Client: What is the target, and where does the binder sit?

Consultant: It is PhnG, a protein of the phosphonate C-P lyase system from a Desulfosporosinus species, possibly just one domain of it. The site spans two helices and a neighboring strand with its loops, a polar surface rich in acidic residues.

Client: Here is the target sequence: MIRKRRTMILIKGSSDVPAKLAQKIQDSYEVKTIEESNNGLVMIKVREKAKQSLFYLGEVLITECKVMINGFLGIGMVQGHQPELAYNLAVIDAAYNASLA

And here is the starting nanobody: QVQLVESGGALVQPGGSLRLSCAASGFTESIELMRWYRQAPGKEREWVAGMFVRTGSTSYEDSVKGRFTISRDDARNTVYLQMNSLKPEDTAVYYCNVKAGRSYWGQGTQVTVSS

Predicted complex (target, then binder):
Amino acid sequence: MIRKRRTMILIKGSSDVPAKLAQKIQDSYEVKTIEESNNGLVMIKVREKAKQSLFYLGEVLITECKVMINGFLGIGMVQGHQPELAYNLAVIDAAYNASLA
Amino acid sequence: QVQLVESGGALVQPGGSLRLSCAASGFTESIELMRWYRQAPGKEREWVAGMFVRTGSTSYEDSVKGRFTISRDDARNTVYLQMNSLKPEDTAVYYCNVKAGRSYWGQGTQVTVSS
Repeated sequence: MIRKRRTMILIKGSSDVPAKLAQKIQDSYEVKTIEESNNGLVMIKVREKAKQSLFYLGEVLITECKVMINGFLGIGMVQGHQPELAYNLAVIDAAYNASLA
Repeated sequence: QVQLVESGGALVQPGGSLRLSCAASGFTESIELMRWYRQAPGKEREWVAGMFVRTGSTSYEDSVKGRFTISRDDARNTVYLQMNSLKPEDTAVYYCNVKAGRSYWGQGTQVTVSS
């Protein structure tokens, strides 16, 4: 049974596994770019329990990419400036959403 | 007919430099991504560097960052890999990969860094 994953948000380090898997998919399927890899900022919120107040700790640079395979959207999101990794994760996500073997 | 022709592979001493070229022709769809891969003897092919054509955004594998630079000639659909400070570990067949809808591969060019 194929396990579905909607989004990969976190980097698990610099790994060749996403690149190899995404390339295998690209060799077999047509991948349509919906939104090229681009940078964004994600705000970090911290709740201070003693005072029951919310404040912003900072912002984290991310790279996000969106692609489509067979009409199924895939999104890749990683910390830092990593356009290739974001693209590869988007490809993997789209393939999972399309239930590709 | 789609063609990818790599050139520039050579034998160089450690610390030397090489510039690889990949001339892309025959594409009917817009080229989106241009990439370099390499395959060392007895190893699987691994990604080295990539460029998104529309934005010019580049990415590099950690072991080559700061030593290798990917670039392209917009007018000729040619992608380059400038390789500086070469190490014996960089010895491999280097492949061009182009994405334009589907993915296309070149035949490779041999780079040898002799210690």

Consultant: Numbering runs sequentially along each chain, without an antibody scheme. All structures and outcomes here are computed, and no label reflects a measured affinity.

Client: The first variant is R54K/K99E. What do the original residues do?

Consultant: In CDR2, R54 forms a salt bridge with target E36. In CDR3, K99 hydrogen-bonds to the backbone of target V31 and rests against V31 and Y87. With both substitutions, predicted binding is weaker, and no reliable pose emerges. Putting a negative charge near an acidic surface may hurt, but the pair's effects cannot be separated.

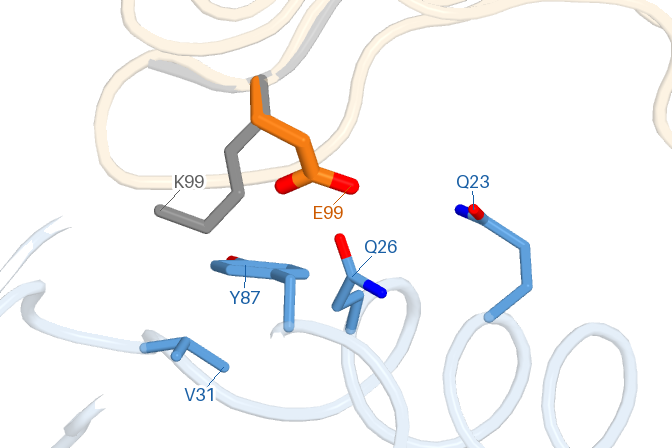
K99E laid onto the earlier pose near target Q23, Q26, V31 and Y87, with the old side chain gray, the new one orange and target residues blue. Throughout, dashed lines are the polar contacts of just the one model drawn; the text goes by what most predictions agree on, which may be fewer bonds.

Client: What about N97W, in CDR3?

Consultant: N97 only grazes target Q23. Predicted binding is about the same. The tryptophan packs against target Q26, while binder S59 and S103 lose hydrogen bonds to the target's E84 backbone and Q23, respectively. Gain and loss may cancel, and the start remains the running best.

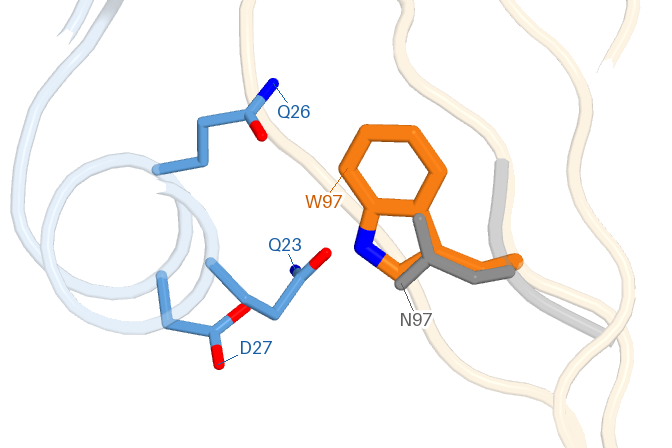
N97W beside target Q23, Q26 and D27.

Client: E29S changes a CDR1 glutamate that lies near the like charge of target E30. What happens?

Consultant: There is little change in predicted binding. The serine makes no lasting contact with the target, and the repulsion it removes was probably minor. The substitution is not kept.

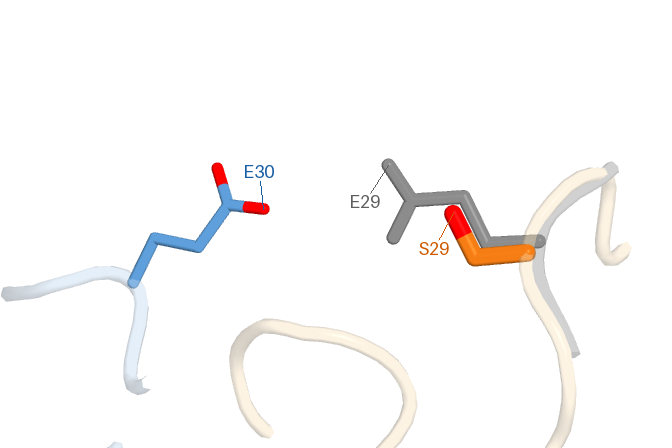
E29S near target E30.

Client: How does S59H/S103T fare?

Consultant: S59, in CDR2, sits against target E84 and hydrogen-bonds to its backbone. S103, in CDR3, hydrogen-bonds to target Q23 and D27 and touches Q26. The pair is computed to be unfavorable, leaving the pose uncertain. Both replacements are bulkier than serine, so either could crowd a close polar contact.

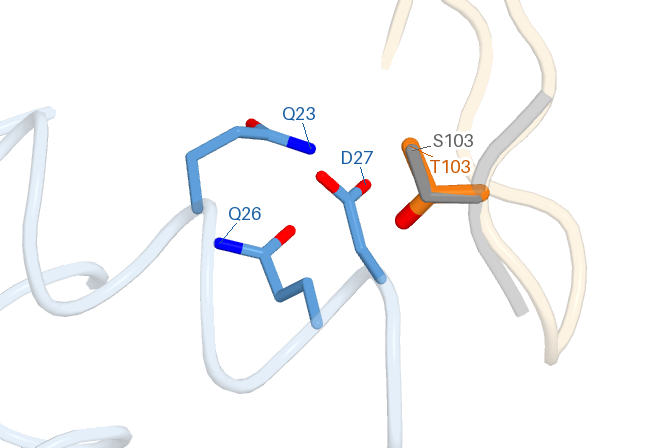
S103T laid onto the earlier pose, with target Q23, Q26 and D27.

Client: And R35Y, in CDR1?

Consultant: R35 hydrogen-bonds to target Q23 and Q26 and forms a salt bridge with E84. Predicted binding is weaker with tyrosine, and the model finds no convincing placement. Arginine's charged tip can serve several partners at once, linking the two helices in a way that a neutral ring presumably cannot.

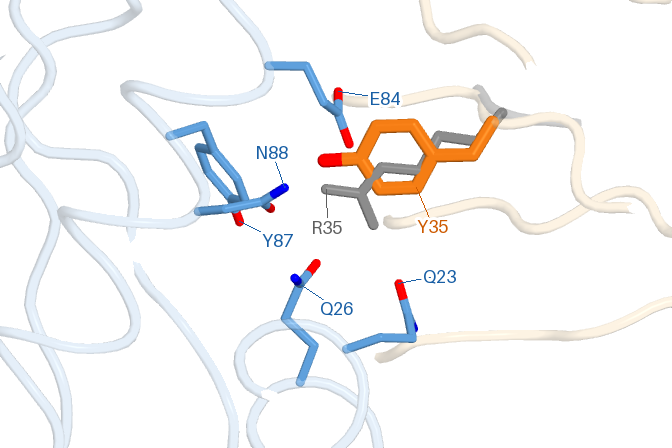
R35Y laid onto the earlier pose among target Q23, Q26, E84, Y87 and N88.

Client: What does R54N do by itself?

Consultant: It replaces the arginine that leans on target E36 and pairs with its charge. Predicted binding holds roughly level. Asparagine still touches E36 and hydrogen-bonds to it, and binder R102 gains contact with target E30. A neutral hydrogen bond seems an adequate substitute for this salt bridge, though the running best keeps R54.

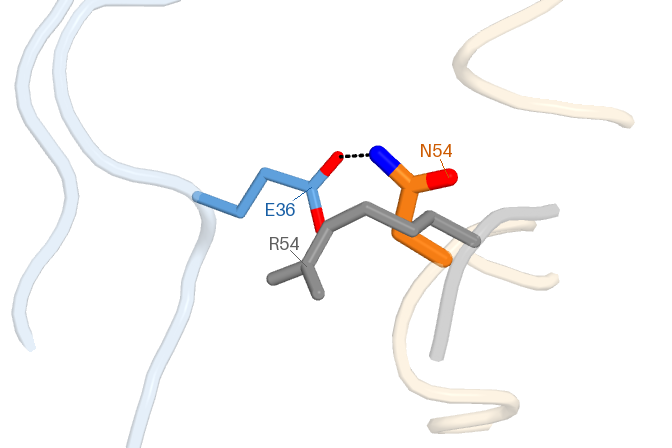
R54N next to target E36.

Client: Next is F52L, in CDR2.

Consultant: The F52 ring nestles among target S37, P83, E84 and Y87. Leucine makes predicted binding weaker, with no dependable pose. It is hydrophobic too, but smaller and branched, so this patch probably needs a flat ring's shape as well as a nonpolar surface.

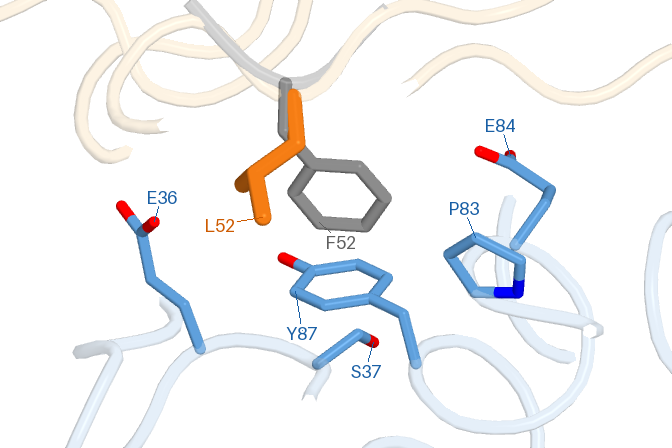
F52L laid onto the earlier pose near target E36, S37, P83, E84 and Y87.

Client: What follows from R35K/R54G?

Consultant: R35 links target Q23, Q26 and E84, while R54 pairs with E36. The combination is computed to be unfavorable, and its placement is unresolved. Lysine keeps the charge but lacks arginine's broad hydrogen-bonding group, and glycine leaves no side chain to meet E36. Either or both could be responsible.

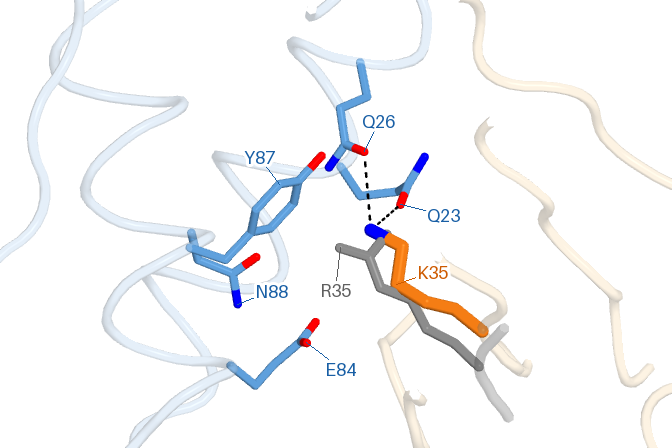
R35K with target Q23, Q26, E84, Y87 and N88.

Client: In CDR3, G101 makes a backbone-to-backbone hydrogen bond with target V31. How does G101R compare?

Consultant: Predicted binding is stronger. The backbone bond survives, and the arginine adds a salt bridge with target E30. The likely benefit is a side chain that reaches an acidic neighbor without disturbing the main chain. This variant becomes the running best.

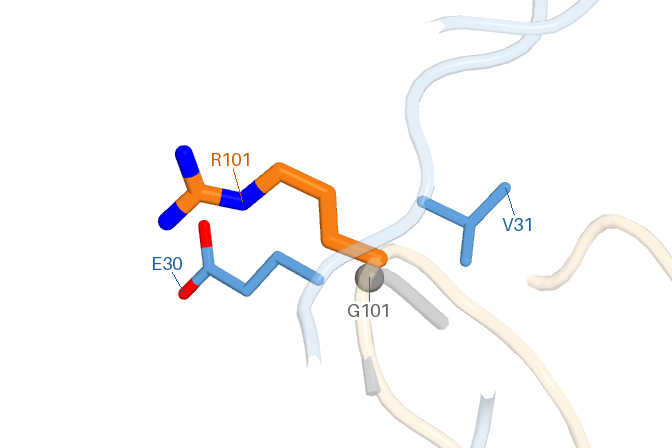
G101R alongside target E30 and V31.

Client: With that in place, what about K99Q?

Consultant: K99 here lies against target V31 and hydrogen-bonds to its backbone. The substitution is computed to be favorable. Glutamine packs on target Q26 instead. Binder R101 now touches target K32 despite their like charges, and binder E32 nears the similarly charged target E36. These mixed changes do not clearly explain the gain, though a neutral amide may fit better beside Q26. The running best is now G101R/K99Q.

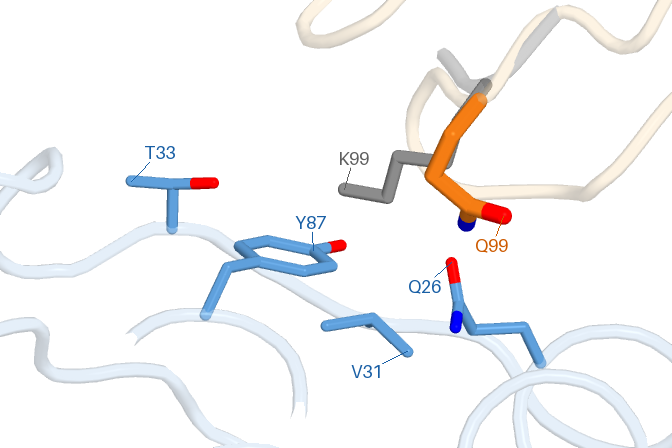
K99Q amid target Q26, V31, T33 and Y87.

Client: What is the result of F52W?

Consultant: In the running best, F52 contacts target P83, E84 and Y87. With tryptophan, predicted binding is much weaker. The larger ring keeps Y87 but trades P83 and E84 for E36 and S37, and binder W47 loses a hydrogen bond to target E84. It appears too large to sit where phenylalanine does.

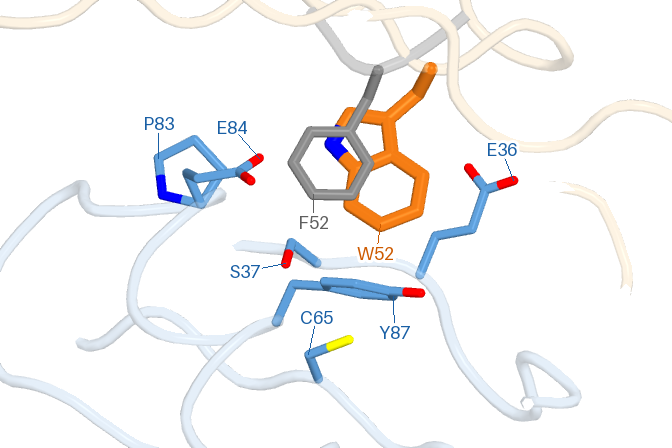
F52W surrounded by target E36, S37, C65, P83, E84 and Y87.

Client: R102T changes a CDR3 arginine that rests against target E30. How does it come out?

Consultant: It is computed to be strongly unfavorable, and no trustworthy pose remains. A long, positive side chain plausibly suits that acidic neighbor better than a short, branched one. Still, such a modest contact does not fully explain so large a loss.

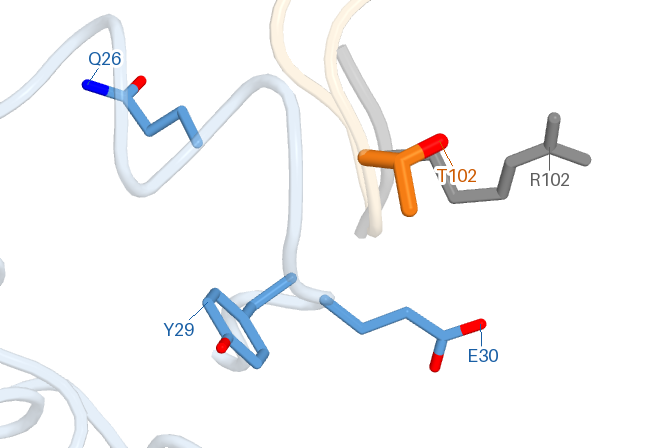
R102T laid onto the earlier pose by target Q26, Y29 and E30.

Client: And F52R?

Consultant: It replaces the ring lying on target P83, E84 and Y87, and predicted binding is far weaker. Arginine touches and hydrogen-bonds to target S37 and also bonds to the P83 backbone. The Y87 contact disappears, as does binder W47's hydrogen bond to target E84. New polar bonds apparently cannot make up for the aromatic packing.

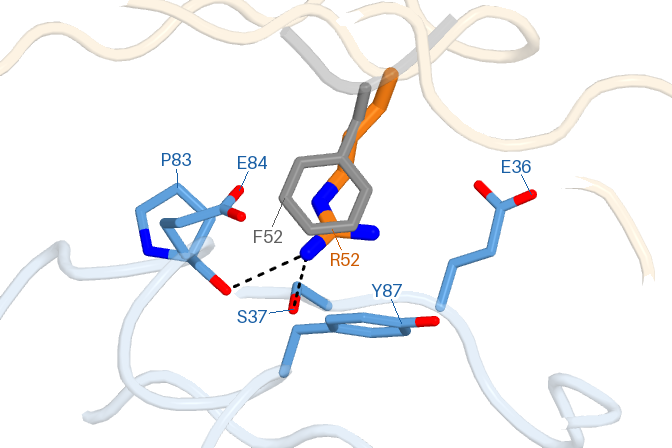
F52R among target E36, S37, P83, E84 and Y87.

Client: What about F52N/Q99H?

Consultant: F52 covers that same patch, and Q99 leans on target Q26. Together the substitutions are computed to be highly unfavorable, without a credible pose. Losing the phenylalanine is a reasonable suspect, given the other variants there, but the histidine's share is unknown.

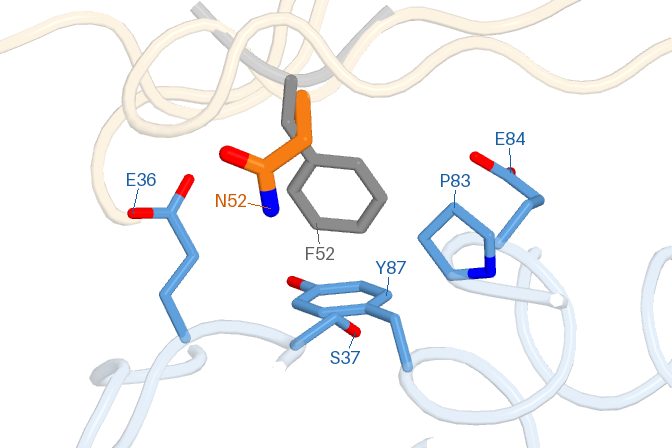
F52N laid onto the earlier pose, with target E36, S37, P83, E84 and Y87.

Client: T55S/S57T changes two CDR2 residues. What do they touch beforehand?

Consultant: T55 just brushes target E36, and S57 has only glancing contact with H81 and P83. This pair gives stronger predicted binding. S55 hydrogen-bonds to E36 through both backbone and side chain, and T57 packs on P83. Elsewhere, binder E32 gains a bond to the target T33 backbone, and binder R35 and E44 settle against target Y87 and K20, respectively. Binder Y37 stops packing on target Q23, while binder E32 and E46 no longer sit near like charges on the target.

Removing one methyl group and adding another may let the loop seat more closely, though neither substitution can be credited alone. Both join the running best.

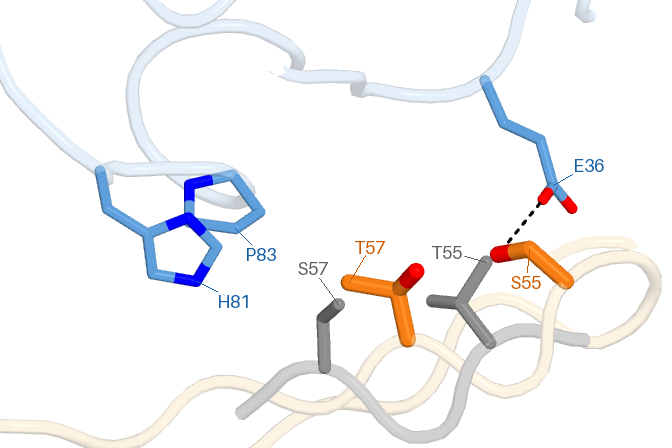
T55S and S57T facing target E36, H81 and P83.

Client: How does R101K compare with that design?

Consultant: By now R101 packs against target E30 and the like-charged K32, and it keeps its backbone bond to V31. Predicted binding is essentially unchanged. Lysine retains the E30 contact and the backbone bond while leaving K32, suggesting that either long, positive side chain serves. R101 stays.

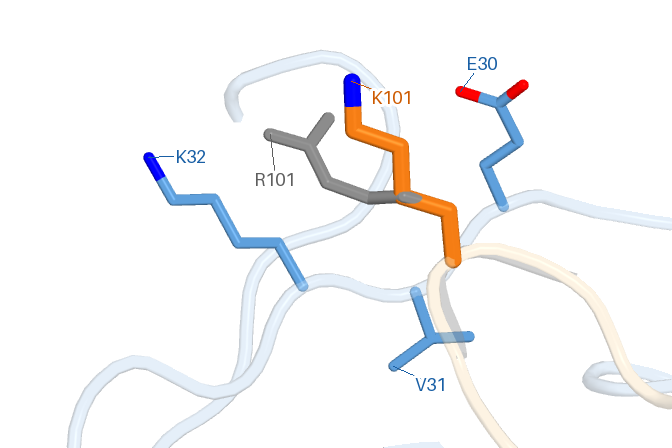
R101K beside target E30, V31 and K32.

Client: What happens with R35Q?

Consultant: In this design R35 hydrogen-bonds to target Q23, Q26 and N88, forms a salt bridge with E84 and lies against Y87. Much weaker binding is predicted for glutamine, with no settled pose. Shorter and uncharged, it probably cannot span that network, which fits the loss seen with tyrosine.

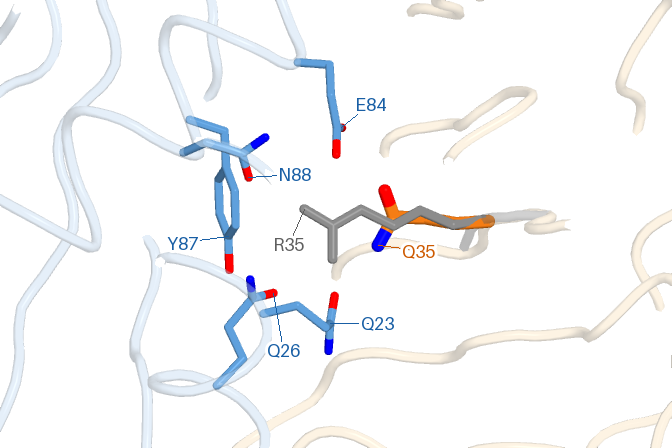
R35Q laid onto the earlier pose near target Q23, Q26, E84, Y87 and N88.

Client: And S59K?

Consultant: S59 now rests against target P83. The substitution is computed to be very unfavorable, and the binder's position becomes uncertain. Although target E84 offers an opposite charge nearby, there may be too little room for lysine. The earlier variant containing S59H is consistent with that, without proving it.

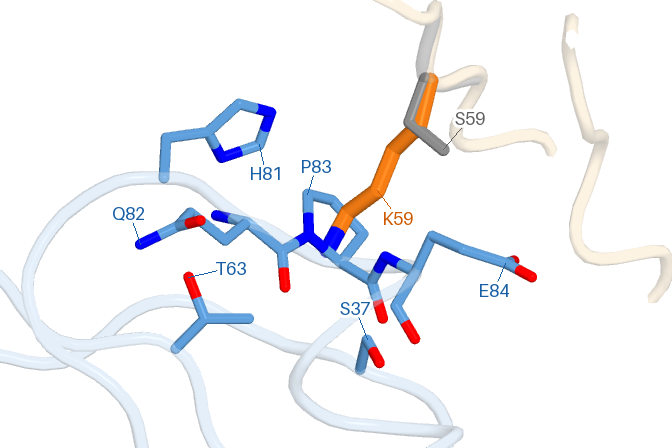
S59K laid onto the earlier pose around target S37, T63, H81, Q82, P83 and E84.

Client: Which design is best overall?

Consultant: The one carrying T55S/S57T/K99Q/G101R. Its predicted binding is far stronger than the start's, and the modelled interface is moderately confident.

Its sequence is: QVQLVESGGALVQPGGSLRLSCAASGFTESIELMRWYRQAPGKEREWVAGMFVRSGTTSYEDSVKGRFTISRDDARNTVYLQMNSLKPEDTAVYYCNVQARRSYWGQGTQVTVSS

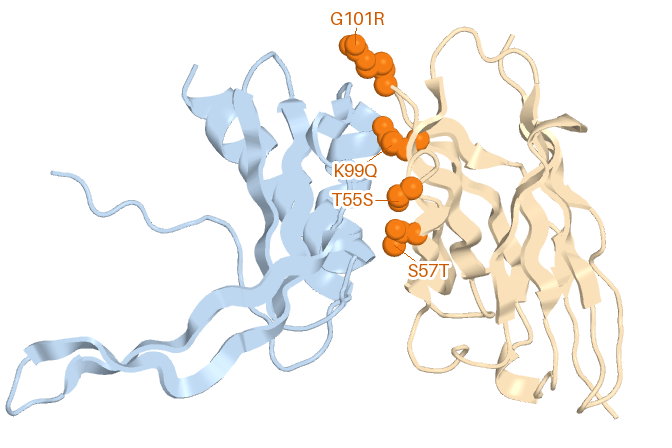
The final complex, with the target pale blue, the binder pale orange and the side chains that differ from the start as orange spheres.

Client: So what does this target want from a binder?

Consultant: The predictions favor arginine at binder position 35, reaching target Q23, Q26, E84 and N88, and phenylalanine at 52, covering target P83 and Y87. Every variant replacing either has weaker predicted binding. In CDR2 they favor S55 and T57 as a pair, meeting target E36 and P83, and a small residue at 59. Position 54 accepts arginine or asparagine.

In CDR3 they favor glutamine at 99 against target Q26, arginine or lysine at 101, and arginine at 102, the last two positions facing target E30. The modelled interface also retains the backbone bond from 101 to target V31, and hydrogen bonds from binder S103 and W105 to target D27.

They argue against shortening 102 to threonine, lengthening 59 to lysine, or changing the size or polarity of 52. Even on this acidic surface, positive charge appears to help only where the side chain also fits.